The target is a DUF4347 domain-containing protein from Pleurocapsales, and the sequence used here may be one domain of it. The site combines loops near the N-terminus, a strand and a helix, and the binder is a 119-residue nanobody. Structures and outcomes alike are computed rather than measured, with each change in binding reflecting how the predicted interface is rated.

Target sequence: MSSFSGQFSNSKKPSIDLDNRTIVFISSHLANWDFLVQKVIPEARGIVIGSQADGIKEITEILSLSQCREIHLVSYGSPGCFYLGNSELSLNTLIRYTPELRSWFNIGFPVQNPNKKLPRISLYGCNVAAGDVGEEFINKLNRITGAEITASVNITNSNVLSYCG

Starting nanobody: QVQLVESGGGLVQPGGSLRLSCAASGFTLSGPLMYWVRQAPGKGPEWLSHMIGSAGTTKYTDSVKGRFTISRDNAKNTLYLQMNSLKPDDTAVYYCVAVRVFGKKTEYWGQGTQVTVSS

Numbering is sequential along each chain and follows no antibody scheme. All mutations are in the binder, and each variant is built on the working design, the best one up to that point.

G53Q replaces a CDR2 glycine that only grazes target Glu58. Given this mutation, the variant is expected to fall far short of the working design in binding. No reliable pose emerges, so the cause is uncertain, but the loop may need glycine's small size or backbone freedom.

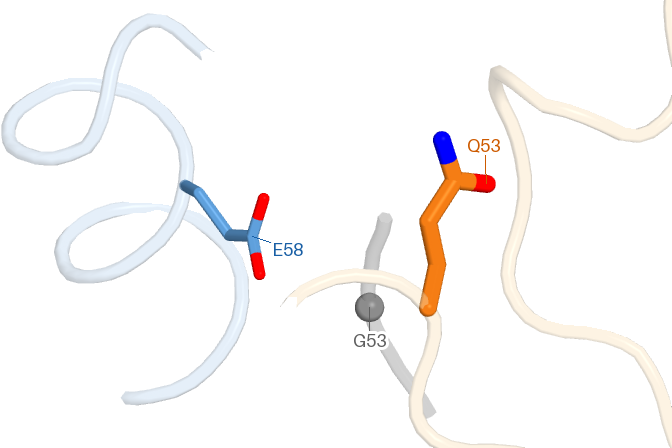
G53Q overlaid on the earlier pose near target Glu58, with the old side chain gray, the new one orange and target residues blue. Each close-up shows one of several predicted models, with close polar atoms joined by dashes; the description keeps to bonds found in a majority of the models.

I52F, A55S and T57S alter CDR2 together. Binder Ile52 packs against target Leu18, Ile47 and Ile62, Ala55 rests on target Val48, and Thr57 touches target Ile47 and hydrogen-bonds to the Val48 backbone. This variant is predicted to bind far less tightly. Its placement is uncertain, and no single mutation can be blamed, though phenylalanine may fit this hydrophobic patch poorly.

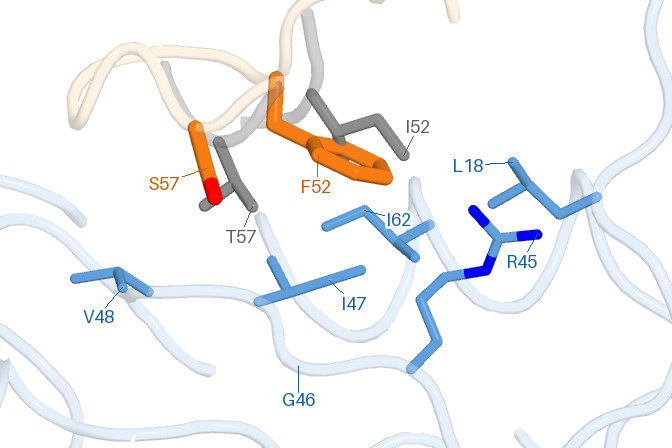
I52F and T57S overlaid on the earlier pose near target Leu18, Ile47, Val48 and Ile62.

L33H changes a CDR1 leucine lying against target Ile16 and Leu65. The result is likely a much poorer binder, with no dependable pose. A polar ring is plausibly a bad match for two aliphatic neighbors.

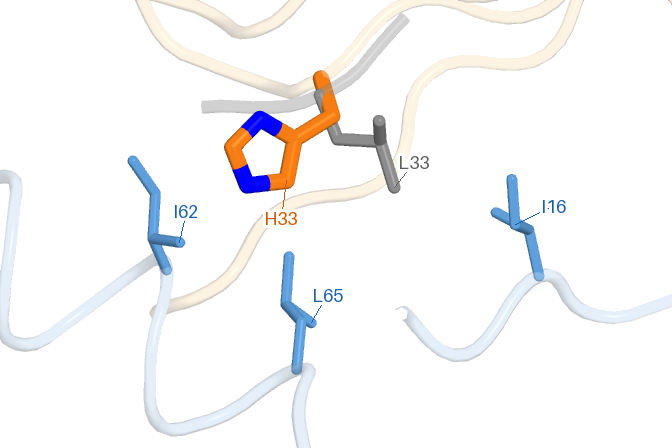
L33H overlaid on the earlier pose near target Ile16, Ile62 and Leu65.

Y35A removes a CDR1 tyrosine that packs on target Ile16 and hydrogen-bonds to its backbone. The mutation improves predicted binding and enters the working design. Ala35 makes no lasting contact, but binder Trp109 now reaches target Ile16, binder Pro32 reaches target Leu65, and binder Lys59 no longer sits close to the like-charged target Arg45. The benefit may come from this resettling of the interface more than from alanine itself.

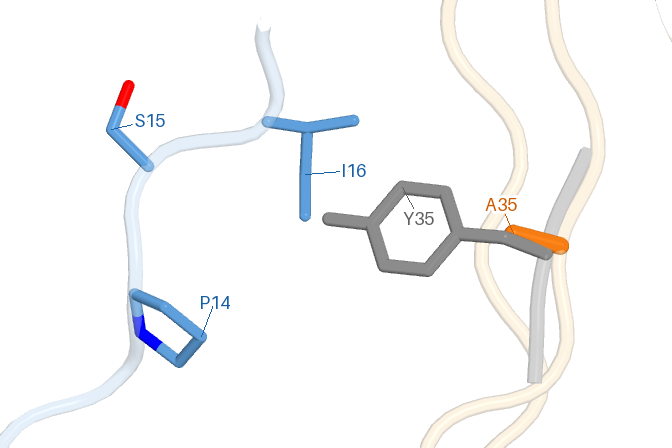
Y35A beside target Pro14, Ser15 and Ile16.

I52Y, S54H and E107I span CDR2 and CDR3. Binder Ile52 touches target Ile47 and Ile62, Ser54 hydrogen-bonds to target Glu58 and the Gly50 backbone, and Glu107 packs on target Ile16 and bonds to its backbone. The computed effect on binding is strongly unfavorable, and the pose is unresolved. Crowding in CDR2 or lost hydrogen bonds could each contribute.

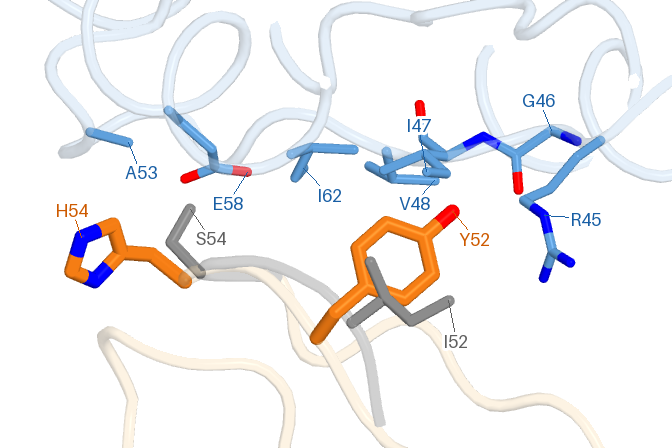
I52Y and S54H overlaid on the earlier pose near target Ile47, Glu58 and Ile62.

P32Y replaces the CDR1 proline resting on Glu61 and Leu65 of the target helix. With it, the variant is expected to trail the working design by a wide margin. It finds no convincing pose, perhaps because tyrosine is too bulky here or because proline holds the loop in shape.

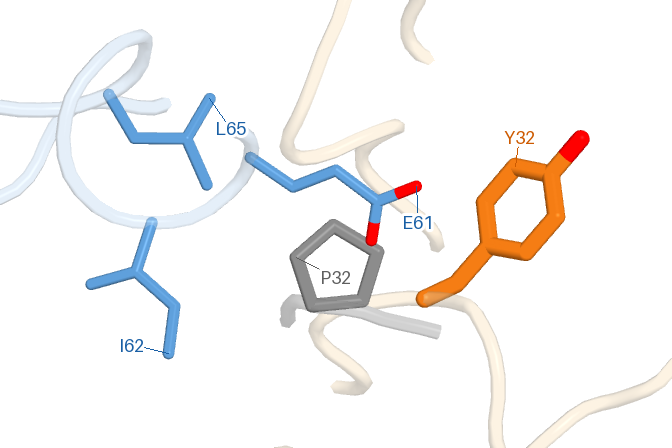
P32Y overlaid on the earlier pose near target Glu61, Ile62 and Leu65.

I52V, T106S and E107D each shorten a side chain by one carbon. Binder Ile52 contacts target Ile47 and Ile62, Thr106 brushes target Met1, and Glu107 holds target Ile16. The variant is modelled as binding much more weakly and cannot be placed reliably. Even conservative trims may cost packing or reach, although their effects cannot be separated.

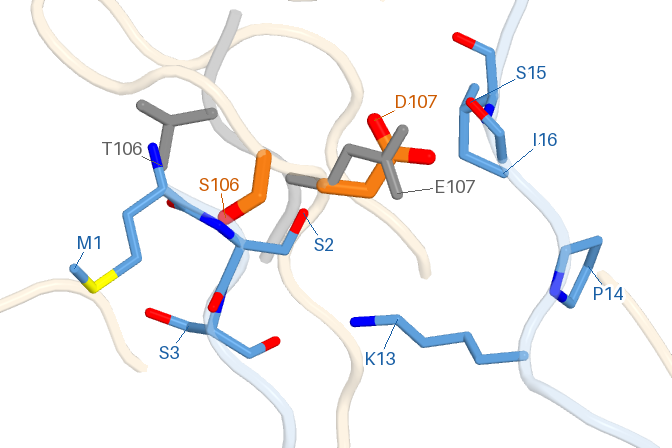
E107D and T106S overlaid on the earlier pose near target Met1, Ser15 and Ile16.

G53S, S54G and K105I come next. Binder Gly53 lightly touches target Glu58 and Ile62, and Ser54 bonds to target Glu58 and Gly50. Binder Lys105 forms a salt bridge with target Asp17, hydrogen-bonds to Ser15 and the Ile16 backbone, and packs on Leu65. This is likely a far poorer binder, without a trustworthy pose. Losing both the serine hydroxyl and the lysine charge is one possible reason.

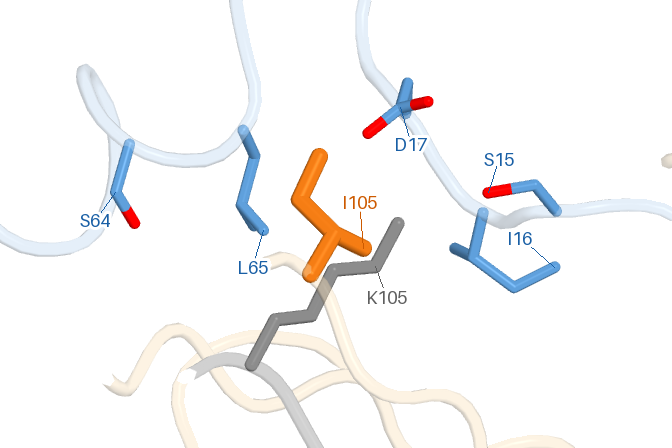
K105I overlaid on the earlier pose near target Ser15, Ile16, Asp17 and Leu65.

H50D replaces a CDR2 histidine in marginal contact with target Leu18 and Arg45. It strengthens predicted binding and is carried forward. Asp50 forms a salt bridge with target Arg45, which probably explains the gain, since a loose neighbor becomes a complementary charge. Binder Ile52 also regains target Leu18 and binder Lys59 packs on Arg45, while binder Val99 leaves target Leu65.

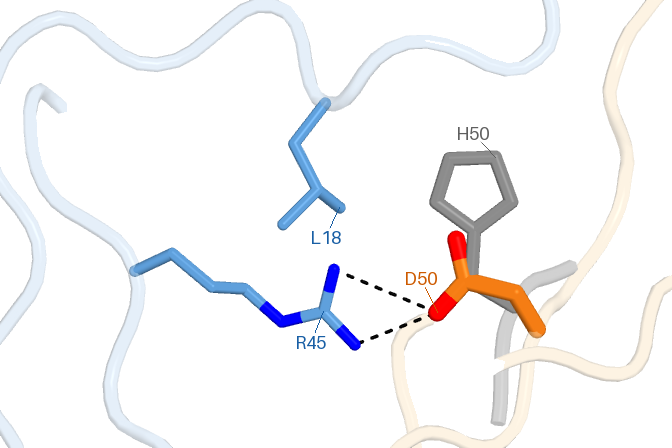
H50D beside target Leu18 and Arg45.

Y108L changes a CDR3 tyrosine that packs on target Ser2. The computed effect on binding is neutral, so the working design keeps tyrosine. Leu108 only skims target Met1 and Ser3, while binder Ile52 picks up target Arg45 and binder Val99 returns to target Leu65. The aromatic contact with the target's N-terminus seems dispensable.

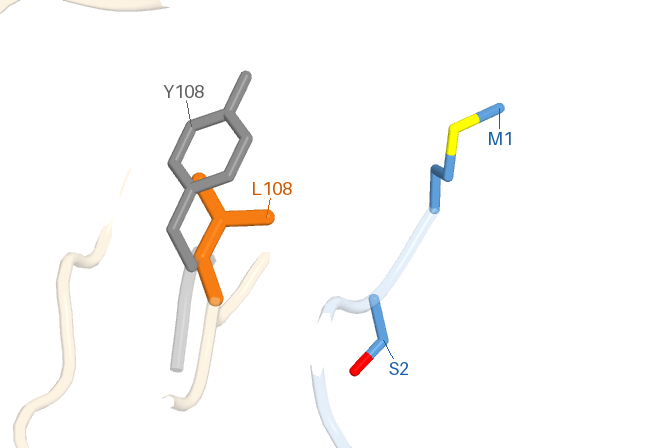
Y108L beside target Met1 and Ser2.

D50H, I52F and T57S act on the binder's salt bridge to target Arg45, its packing on Leu18, Ile47 and Ile62, and its hold on Ile47 and Val48, respectively. Given all three, binding is expected to fall well below that of the working design. His50 loses the salt bridge, and Phe52 trades target Ile62 for Arg45. Ser57 keeps threonine's contacts, so the first two mutations are the likelier causes.

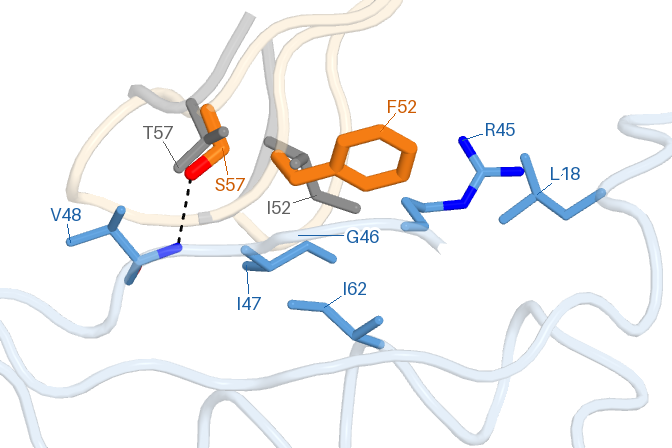
I52F and T57S beside target Leu18, Arg45, Ile47, Val48 and Ile62.

P32F, D50G and G53D replace the proline on target Glu61 and Leu65, the aspartate paired with target Arg45, and the glycine beside target Glu58 and Ile62. This variant is predicted to bind far less tightly, and its pose is indeterminate. Added bulk at the helix, the missing salt bridge and a negative charge near Glu58 are all possible causes.

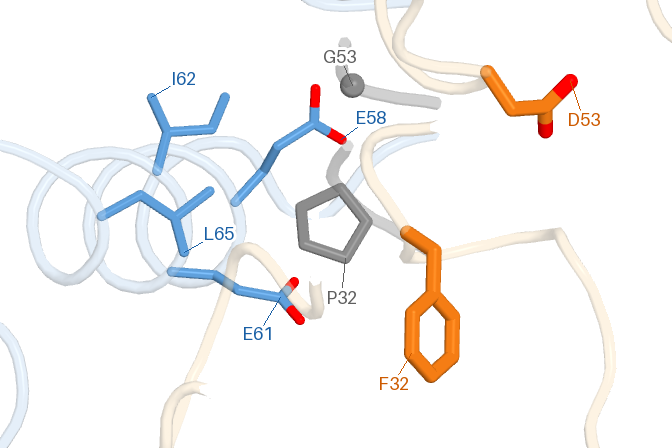
P32F and G53D overlaid on the earlier pose near target Glu58, Glu61, Ile62 and Leu65.

A35Y, T57S and F102G involve all three CDRs. Binder Ala35 and Phe102 have no consistent target contact, while Thr57 lies on target Ile47 and bonds to the Val48 backbone. The variant is likely a better binder and becomes the working design. The restored Tyr35 packs on target Ile16, Ser57 keeps the old contacts and adds a backbone hydrogen bond to target Arg45, and Gly102 stays out of contact. Binder Trp47 gains target Asp17, though binder Asp50 also nears that like charge. No mutation can be credited alone, but tyrosine at 35 is evidently acceptable in this setting.

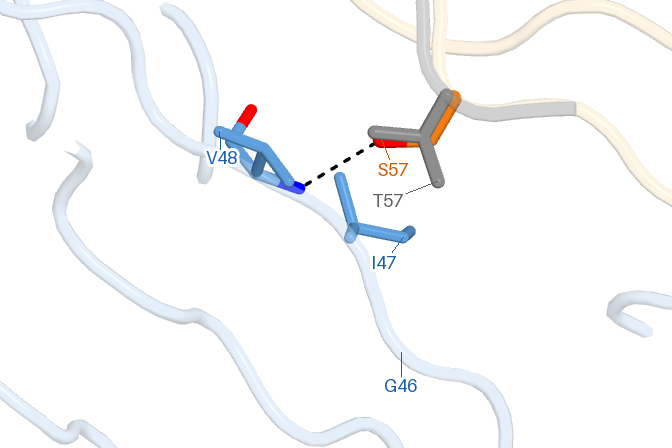
T57S beside target Gly46, Ile47 and Val48.

I52M, G53W and K59R return to CDR2. Binder Ile52 packs on target Leu18, Arg45, Ile47 and Ile62, and Gly53 grazes target Glu58. Binder Lys59 lies against target Asp17 and Arg45, forming a salt bridge with Asp17 close to the positive Arg21. The combination severely impairs predicted binding and leaves no credible pose. Tryptophan in place of glycine is a natural suspect, since glutamine alone is already poorly tolerated there.

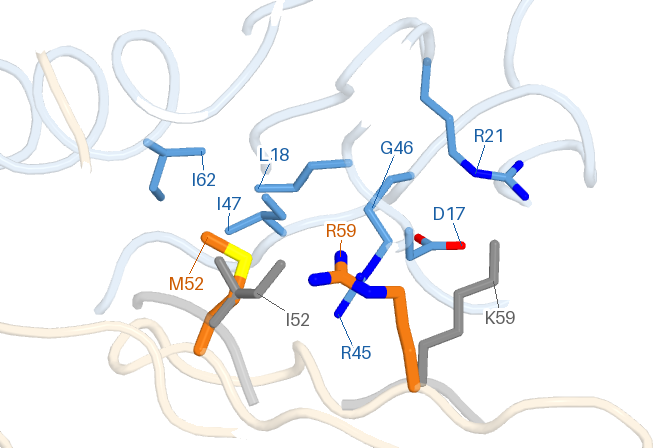
I52M and K59R overlaid on the earlier pose near target Asp17, Leu18, Arg21, Arg45 and Ile47.

T58G removes a CDR2 side chain that makes only slight contact with target Arg45. The computed effect on binding is very unfavorable. Gly58 has the same faint contact, but the pose shifts, and binder Pro45 and Trp47 lose target Pro14 and Asp17, respectively. The local contact does not explain this; threonine may brace the binder's own strand.

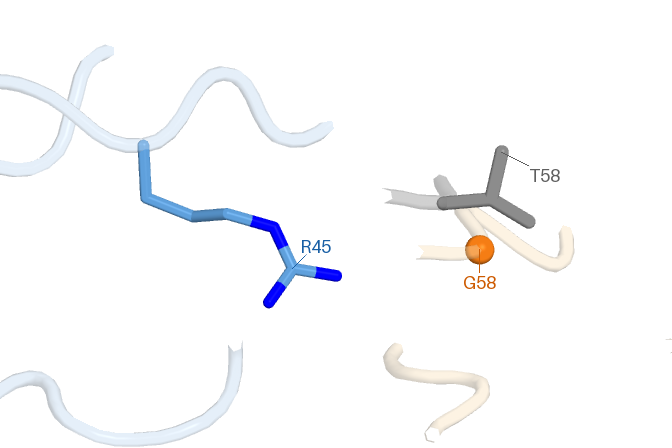
T58G beside target Arg45.

A55V enlarges the CDR2 alanine resting on target Val48. The variant is expected to equal the working design in binding, so alanine stays. Val55 packs on the same residue, suggesting room for a little more bulk but no reward for it.

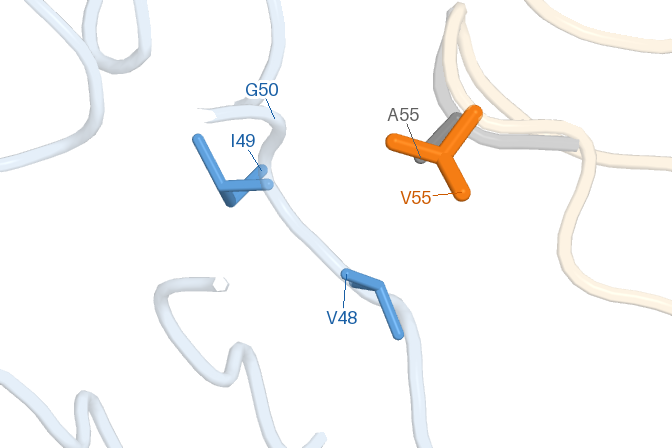
A55V beside target Val48, Ile49 and Gly50.

The best design overall comes from the A35Y, T57S and F102G variant. With Tyr35 restored, it differs from the start by H50D, T57S and F102G. It is predicted to bind far better than the start, with a confidently modelled interface.

Final nanobody: QVQLVESGGGLVQPGGSLRLSCAASGFTLSGPLMYWVRQAPGKGPEWLSDMIGSAGSTKYTDSVKGRFTISRDNAKNTLYLQMNSLKPDDTAVYYCVAVRVGGKKTEYWGQGTQVTVSS

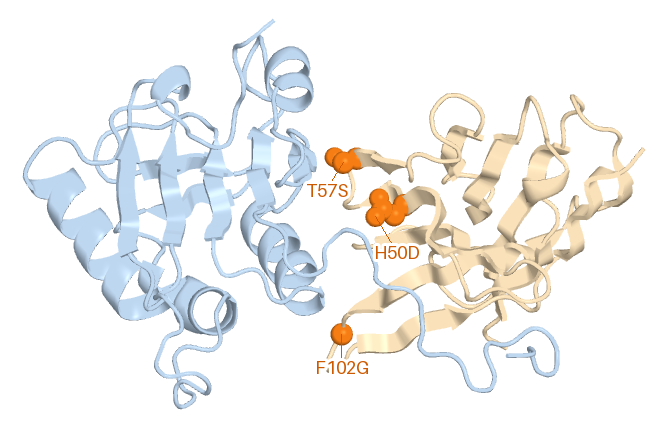
The final complex, with the target pale blue, the binder pale orange and side chains that differ from the start as orange spheres.

Against this target, the predictions favor an acidic side chain at binder position 50 to pair with target Arg45, and isoleucine at 52 on target Leu18, Ile47 and Ile62. Every variant replacing Ile52 fares badly, though none changes it alone. The favored CDR2 also keeps Gly53, Ser54 bonded to target Glu58, a small residue at 55, serine or threonine at 57 along the target strand, and Thr58. Binder Pro32 and Leu33 supply compact, nonpolar packing on target Leu65.

Elsewhere in the final model, binder Tyr35 and Trp47 cover target Ile16, and binder Lys59 and Glu107 pair with target Asp17 and Lys13, respectively. Framework residues Val37, Gln39, Pro45, Tyr95 and Trp109 pack around target Phe8, Lys13 and Pro14. Binder positions 35, 55 and 108 allow some variation. The predictions argue against aromatics at 32, a polar ring at 33, added side chains at 53, glycine at 58 and giving up the salt bridge to target Arg45.